Mutating a minibinder against Acinetobacter cytochrome b562

A tyrosine flanked by small alanines on a helical face was the most distinctive residue of this site on Acinetobacter cytochrome b562. The binder facing it was a 64-residue minibinder. All structures and outcomes here came from computation, and none was measured at the bench.

Target sequence: MKTVWFSALFLSCFGLSHLATAATLHDNMVTIATAYADFNKSTNANDASSALTKMRMAALDSKTSKPNKLKNQPDNSAPVKDYQAGLDQLVAEIDKTSGLVKANQLAQAKVEGKNLLNIRNENHKRFK

Starting binder: EDDEDIDEDEFWDRLAAFLSAIDRLERRIAAGDGGDNADLRRALPRLIRRFDRFVDSYRRRSRQ

In silico complex, binder last:
């Protein structure tokens, strides 16, 4: 019994290492971009909500990274906090847009979702 | 590194242009609700397919 547990734990370590690999900031920015495109082309609530969820997860994961411009800044510095606040602003707007999708207001969600582009561009301008 | 930033900026610029073009075409179709907009209604799916290919191309290049 203990031997079986040890073998299962060993196999889980390989799986955990793969699952625990964090996406790079570049990967997260690509996911934000393509998920936003997927949201805008969606024609139903499920596809729209799925796209916004992918976008949200990538935005949150981006908070654990520093863009090149901020690489030499301490993690608790004002510039890094401002970067993270910009991502929090993006997440909040994603949540607002998602709320409209869940309320069966896809057309309204598409209008609200234009503000996601504005927030992304302002954030990118400050921290590229 | 700088090439990645240029590709991302170009992607978002072209993404915005595609979305604007789709929005404009959809509005023209809606405005011509009693008229001959069969050409516009055929053009919209073609534009959406071009948008899809544009996004897929970016996704493929970015997987590296």
């Amino acid at each position: 019994m203990k031997t079986v547990w040890f073998s299962a734990l060993f196999l889980s370590c390989f799986g955990l290492s793969h699952l625990a690999t964090a996406a790079t900031l570049h990967d997260n920015m690509v996911t934000i971009a393509t998920a936003y495109a997927d949201f805008n082309k969606s024609t139903n609530a499920n596809d729209a909500s799925s796209a916004l969820t992918k976008m949200r997860m990538a935005a949150l994961d981006s908070k654990t990274s520093k863009p090149n411009k901020l690489k030499n800044q301490p993690d608790n510095s004002a510039p890094v906090k401002d970067y993270q606040a910009g991502l929090d602003q993006l997440v909040a707007e994603i949540d607002k847009t998602s709320g409209l999708v869940k309320a069966n207001q896809l057309a309204q969600a598409k209008v609200e979702g234009k503000n996601l582009l504005n927030i992304r561009n302002e954030n990118h301008k400050r921290f590229k | 590194e700088d090439d990645e930033d240029i590709d991302e900026d170009e992607f978002w610029d072209r993404l915005a242009a595609f979305l604007s073009a789709i929005d404009r075409l959809e509005r023209r179709i809606a405005a011509g609700d009693g008229g001959d907009n069969a050409d516009l209604r055929r053009a919209l799916p073609r534009l959406i397919r071009r948008f899809d290919r544009f996004v897929d191309s970016y996704r493929r290049r970015s997987r590296q």

In the starting model, the binder's first helix laid Trp12, Leu15 and Leu19 against that tyrosine, target Tyr36. Its second helix ran along the target from Val30 to Lys41. Each mutant was made from the best design so far, which I call the baseline.

The takeaway for leucine in place of Ile6, isoleucine in place of Leu19 and phenylalanine in place of Tyr58 was that predicted binding deteriorated. On the binder's first helix, Ile6 had lacked a steady partner, while Leu19 had touched target Tyr36 and Asn40. Tyr58, on the second, had rested on target Val30 and Thr34. The mutant could not be placed reliably, and the loss of the hydroxyl could not be separated from the other changes.

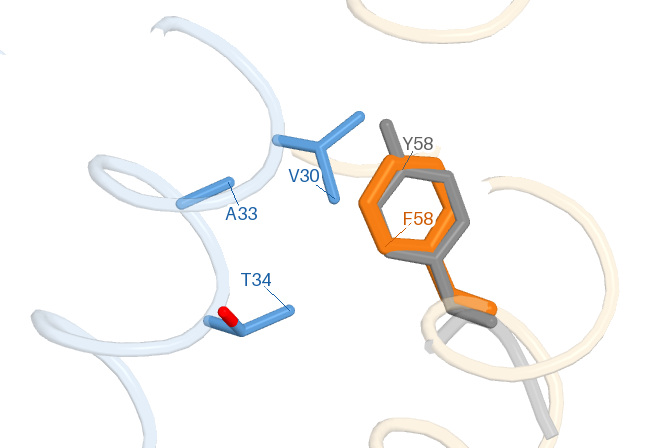
Phenylalanine in place of Tyr58 beside target Val30, Ala33 and Thr34, with the old side chain gray, the new one orange and target residues blue. In every panel, a dashed line is a polar contact in that particular model; the discussion ignores those that don't recur across predictions.

Valine in place of Arg59 made predicted binding weaker. This second-helix arginine had leaned on target Thr34 and formed a salt bridge with target Asp38. A short, neutral valine cannot make that bridge, a plausible cause, though there was no dependable model of the complex to check.

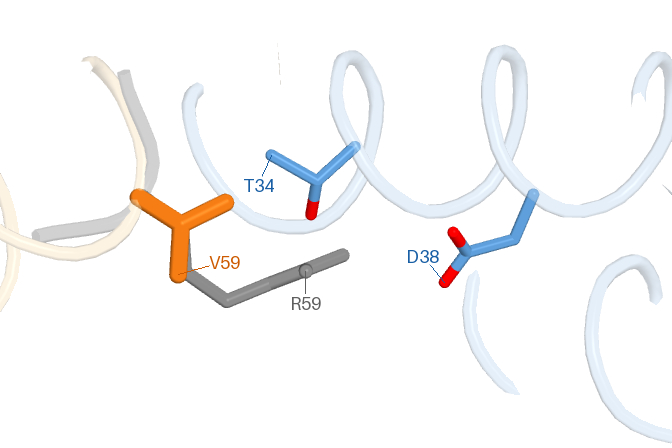
Valine in place of Arg59, with target Thr34 and Asp38.

Against the baseline, tyrosine in place of Phe51 raised predicted affinity greatly. The second-helix phenylalanine had sat against target Ala37 and Lys41. Tyrosine kept both contacts and added a hydrogen bond to the backbone of Ala37, so its hydroxyl probably anchored a ring that already fitted. Binder Glu4 also gained a hydrogen bond to target His26. This mutant became the baseline.

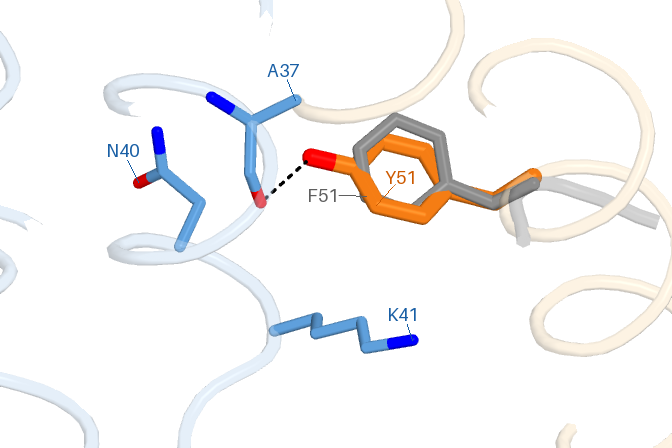
Tyrosine in place of Phe51, with target Ala37, Asn40 and Lys41.

Aspartate in place of Glu4 and asparagine in place of Ser62, at opposite ends of the binder chain, strengthened modelled binding. Asp4 lost the glutamate's hold on target His26, but Asn62 hydrogen-bonded to that histidine while keeping serine's contact with target Val30. A salt bridge from binder Asp23 to target Lys114 disappeared. The amide's longer reach may have outweighed the losses, although neither mutation was tested alone. Both were carried forward.

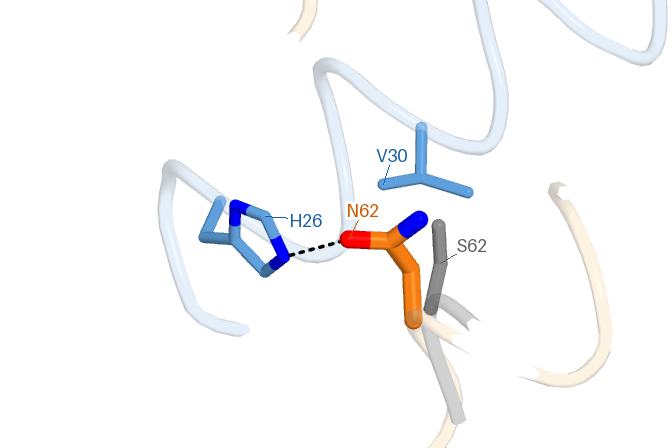
Asparagine in place of Ser62, with target His26 and Val30.

The mutant with phenylalanine in place of Leu15, valine in place of Leu19 and serine in place of Tyr58 looked like a far worse binder in the prediction. Leu15 had nestled against target Tyr36 and Ala37, Leu19 against target Asn40, and Tyr58 against target Val30 and Thr34. No convincing complex emerged. Crowding at 15 and lost packing at 19 or 58 were all possible causes.

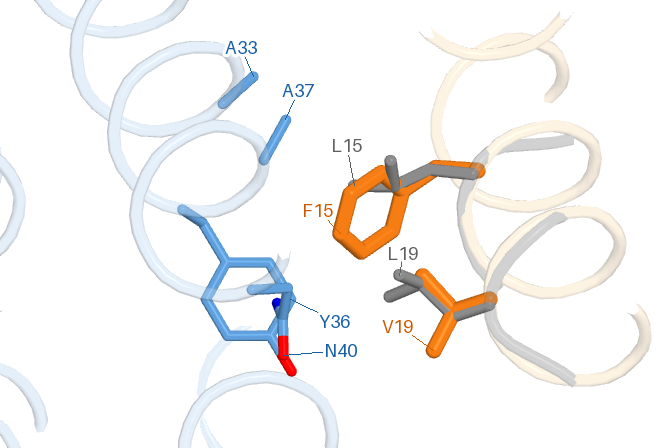
Phenylalanine in place of Leu15 and valine in place of Leu19, laid onto the earlier design's pose, with target Ala33, Tyr36, Ala37 and Asn40.

Predicted binding with valine in place of Arg59, now tried on the updated baseline, was sharply reduced. Valine still touched target Thr34, but the salt bridge to target Asp38 was gone. Elsewhere, binder Asp52 stopped packing against target Lys41, while Leu19 reached target Tyr36 and Asp23 paired with target Lys114. Losing in both backgrounds suggested that arginine's charge and reach mattered.

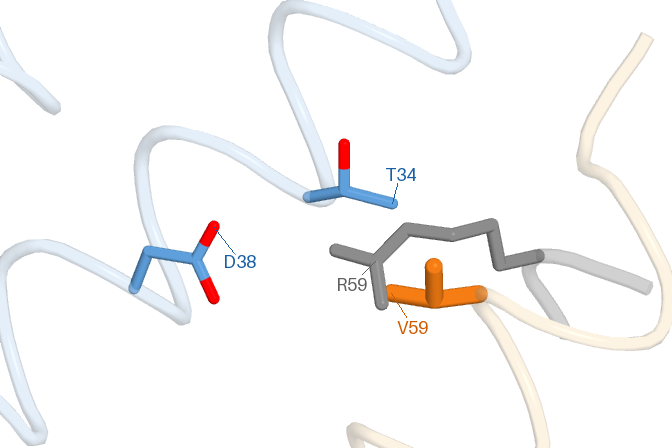
Valine in place of Arg59, beside target Thr34 and Asp38.

For leucine in place of Glu8 with isoleucine in place of Leu19, the upshot was that computed binding deteriorated. Position 8, on the first helix, traded a salt bridge with target Arg120 for greasy contact with target Met29. Ile19 kept target Asn40 and added Tyr36. Binder Asp23 bridged to target Lys114, and Tyr51 replaced Asp52 in packing against target Lys41. The lost charge pair was my main suspect, though it was not isolated.

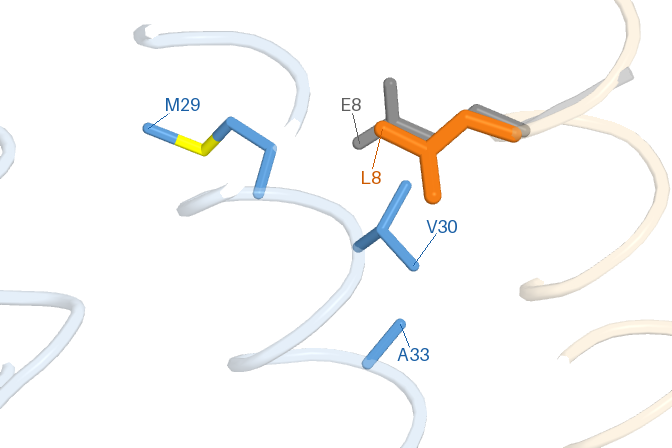
Leucine in place of Glu8, with the old binder laid onto the new pose, near target Met29, Val30 and Ala33.

Alanine in place of Glu8 and leucine in place of Phe11 made predicted binding much weaker. Glu8 had paired with target Arg120, and Phe11, a helical turn along, had covered target Ala33. The mutant had no trustworthy placement. It may have missed the charge, the broad ring over a small alanine, or both.

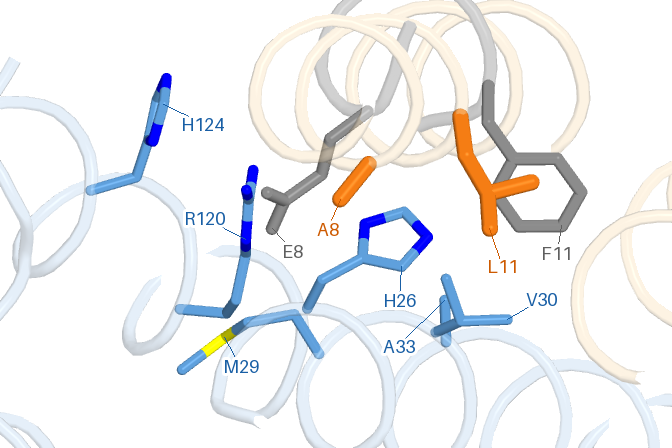
Alanine in place of Glu8 and leucine in place of Phe11, with target residues including Met29, Ala33 and Arg120.

Relative to the baseline, alanine in place of Leu19 lowered expected affinity steeply. Leucine had pressed against target Asn40, which alanine only grazed, and added contact between binder Tyr51 and target Lys41 did not compensate. As a lone mutation, it suggested that position 19 needed enough bulk to span the gap.

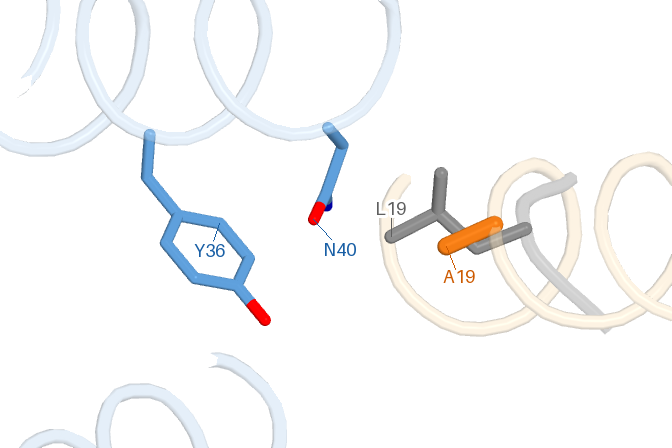
Alanine in place of Leu19, with target Tyr36 and Asn40.

Alanine in place of Asp9, isoleucine in place of Tyr58 and histidine in place of Asn62, spread over both binder helices, greatly weakened modelled binding. Asp9 had formed a salt bridge with target Arg120 and a hydrogen bond with target His124, neither available to a methyl group. Tyr58 had covered target Val30 and Thr34, and Asn62 had bonded to target His26. With the new arrangement uncertain, no one mutation could be blamed.

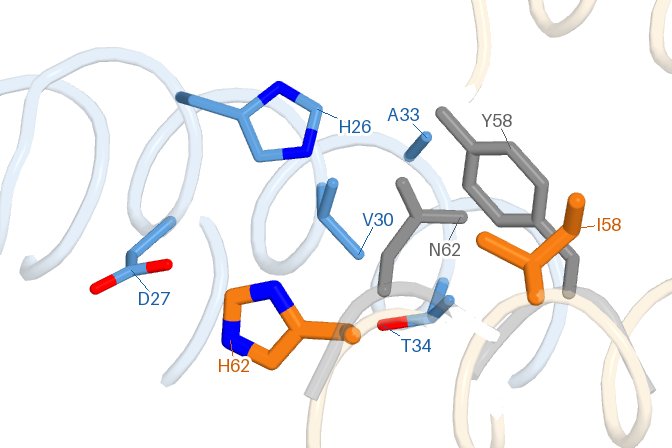
Histidine in place of Asn62 and isoleucine in place of Tyr58, with target residues including His26, Val30 and Thr34.

The mutant with alanine in place of Arg27, arginine in place of Pro45 and glutamine in place of Ile48 looked like a better binder by prediction. None of these positions touched the target steadily, before or after. Binder Asp23 regained its bridge to target Lys114, but losing mutants had shown that too, so contacts did not explain the result. Removing a proline might have steadied the second helix. All three mutations joined the baseline.

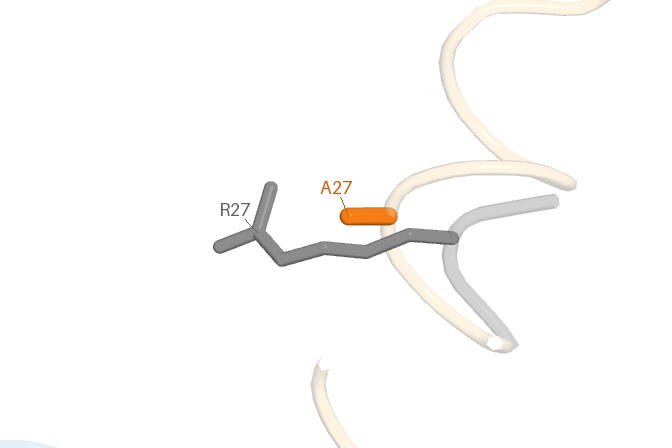
Alanine in place of Arg27, with no target residue near enough to draw.

Computed binding with glutamate in place of Asp4 was essentially unchanged. In this baseline the aspartate rested against target His26, whereas glutamate found no lasting partner. Either acid seemed acceptable, hinting that Asn62 had driven the earlier paired gain. Asp4 stayed.

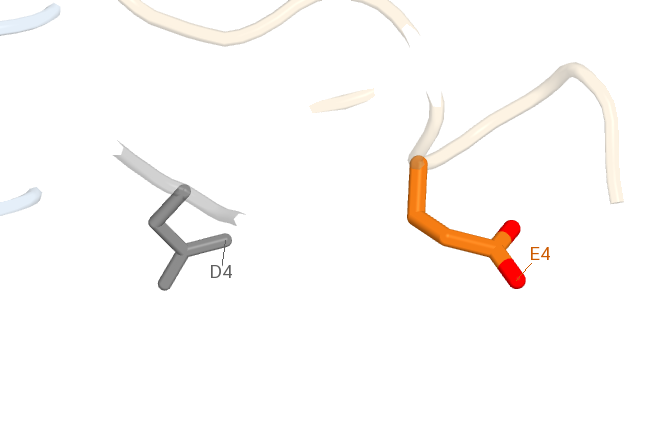
Glutamate in place of Asp4, with the old binder laid onto the new pose and no target residue close enough to draw.

The verdict on tyrosine in place of Asn62 was that predicted binding deteriorated. The ring lay against target His26 and Val30, but asparagine's hydrogen bond to the histidine was lost. This end of the second helix apparently benefited more from a well-placed polar group than from bulk.

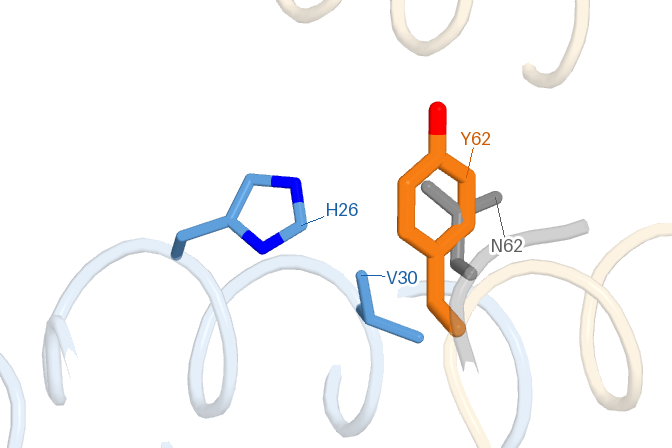
Tyrosine in place of Asn62, with target His26 and Val30.

Asparagine in place of Asp2, serine in place of Asp13 and isoleucine in place of Leu19 made expected binding no different to speak of. Positions 2 and 13, on the first helix, had no stable target contact in either form. Ile19 met target Asn40 as leucine had, suggesting that a similarly sized side chain would serve and that earlier mutants carrying it had suffered from their other mutations. The baseline was kept.

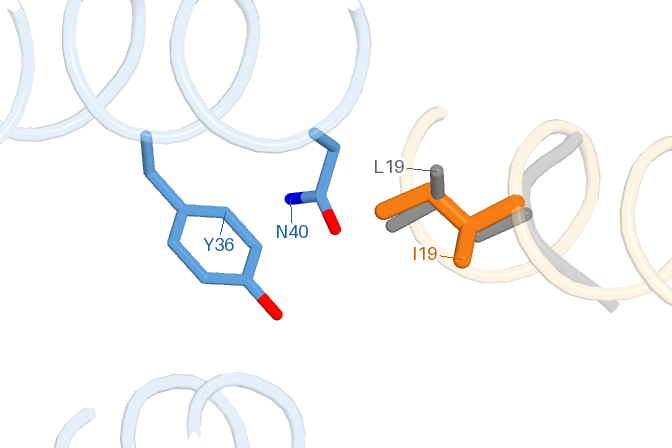
Isoleucine in place of Leu19, with target Tyr36 and Asn40.

Compared with the baseline, aspartate in place of Glu1, asparagine in place of Leu15 and histidine in place of Tyr58 lowered predicted affinity substantially. Glu1, at the binder's tip, had merely brushed target Asn68. Leu15 had lain against target Tyr36 and Ala37, and Tyr58 against target Val30 and Thr34. More polar side chains may have suited these largely nonpolar patches poorly, but the model was too uncertain to show it.

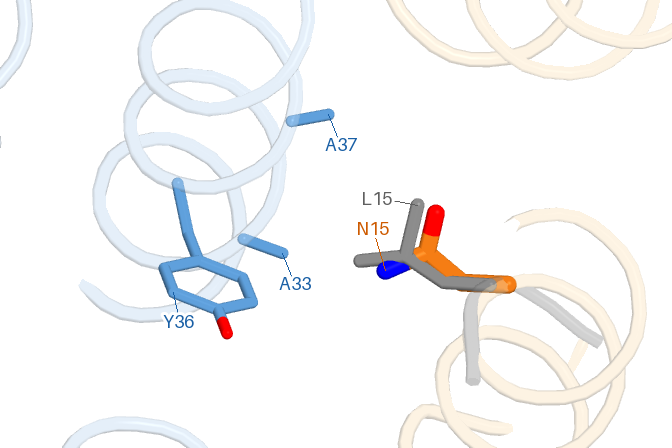
Asparagine in place of Leu15, laid onto the earlier design's pose, with target Ala33, Tyr36 and Ala37.

Lysine in place of Glu8, leucine in place of Phe11 and isoleucine in place of Leu19, all on the binder's first helix, severely weakened computed binding. The old side chains had met target Arg120, Ala33 and Asn40 respectively, and the new ones could not be located with confidence. Lysine would be expected to repel the arginine, though losing the ring at 11 may also have hurt.

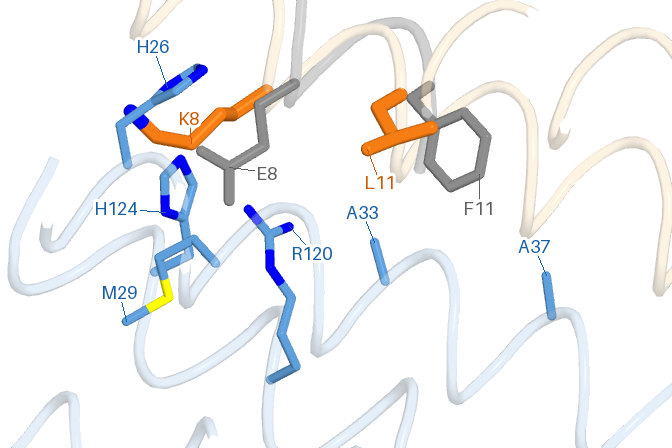
Lysine in place of Glu8 and leucine in place of Phe11, with target residues including Met29, Ala33 and Arg120.

Predicted binding with aspartate in place of Glu8, glycine in place of Leu19 and asparagine in place of Tyr58 was heavily reduced. No reliable complex resulted. Aspartate kept the charge but may have fallen short of target Arg120, glycine left no side chain for target Asn40, and asparagine offered no ring to target Val30 and Thr34. Glycine could also have loosened the helix.

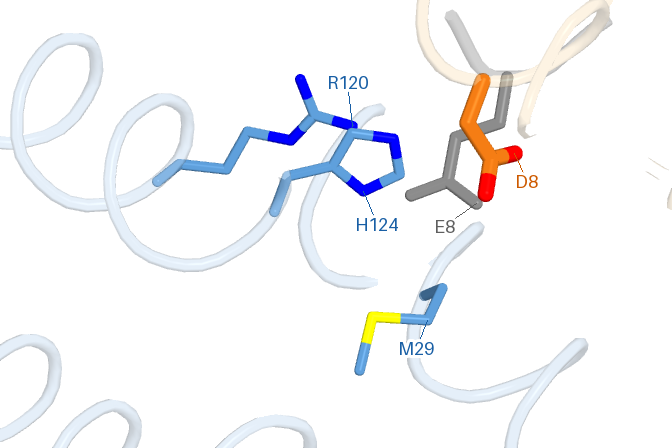
Aspartate in place of Glu8, laid onto the earlier design's pose, with target Met29, Arg120 and His124.

The best design overall carried Asp4, Ala27, Arg45, Gln48, Tyr51 and Asn62. It had a confidently modelled interface and was predicted to bind far better than the start.

Final binder: EDDDDIDEDEFWDRLAAFLSAIDRLEARIAAGDGGDNADLRRALRRLQRRYDRFVDSYRRRNRQ

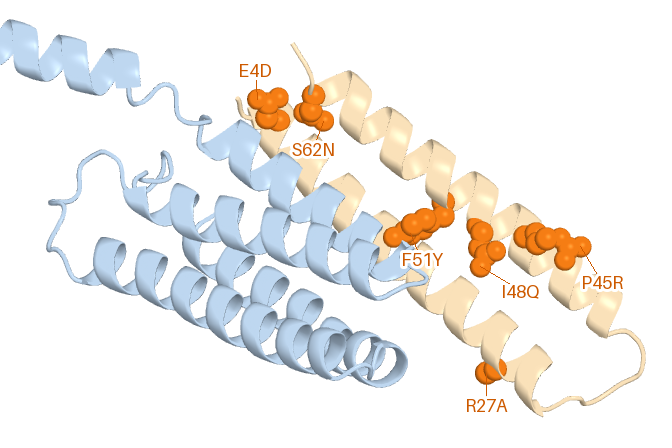
The whole final complex, with the target pale blue, the binder pale orange and side chains that differ from the start as orange spheres.

For this target, the predictions favored a nonpolar core of binder Phe11, Trp12 and Leu15 over target Ala33, Tyr36 and Ala37, with leucine or isoleucine at 19 reaching target Asn40. Trp12 made the broadest contact, though it was never mutated. On the second helix they favored tyrosine at 51 for the backbone of target Ala37 and asparagine at 62 for target His26. Tyr58 over target Val30 and Thr34 looked worth keeping, although, like Phe11 and Leu15, it was only changed alongside other residues.

Around that core, the predictions favored complementary charges: arginine at binder position 59 for target Asp38 and, less directly tested, acids at 8 and 9 for target Arg120. They disfavored shrinking position 19, trading the hydrogen bond at 62 for bulk, and mutants that gave up the salt bridge at 8 or 59.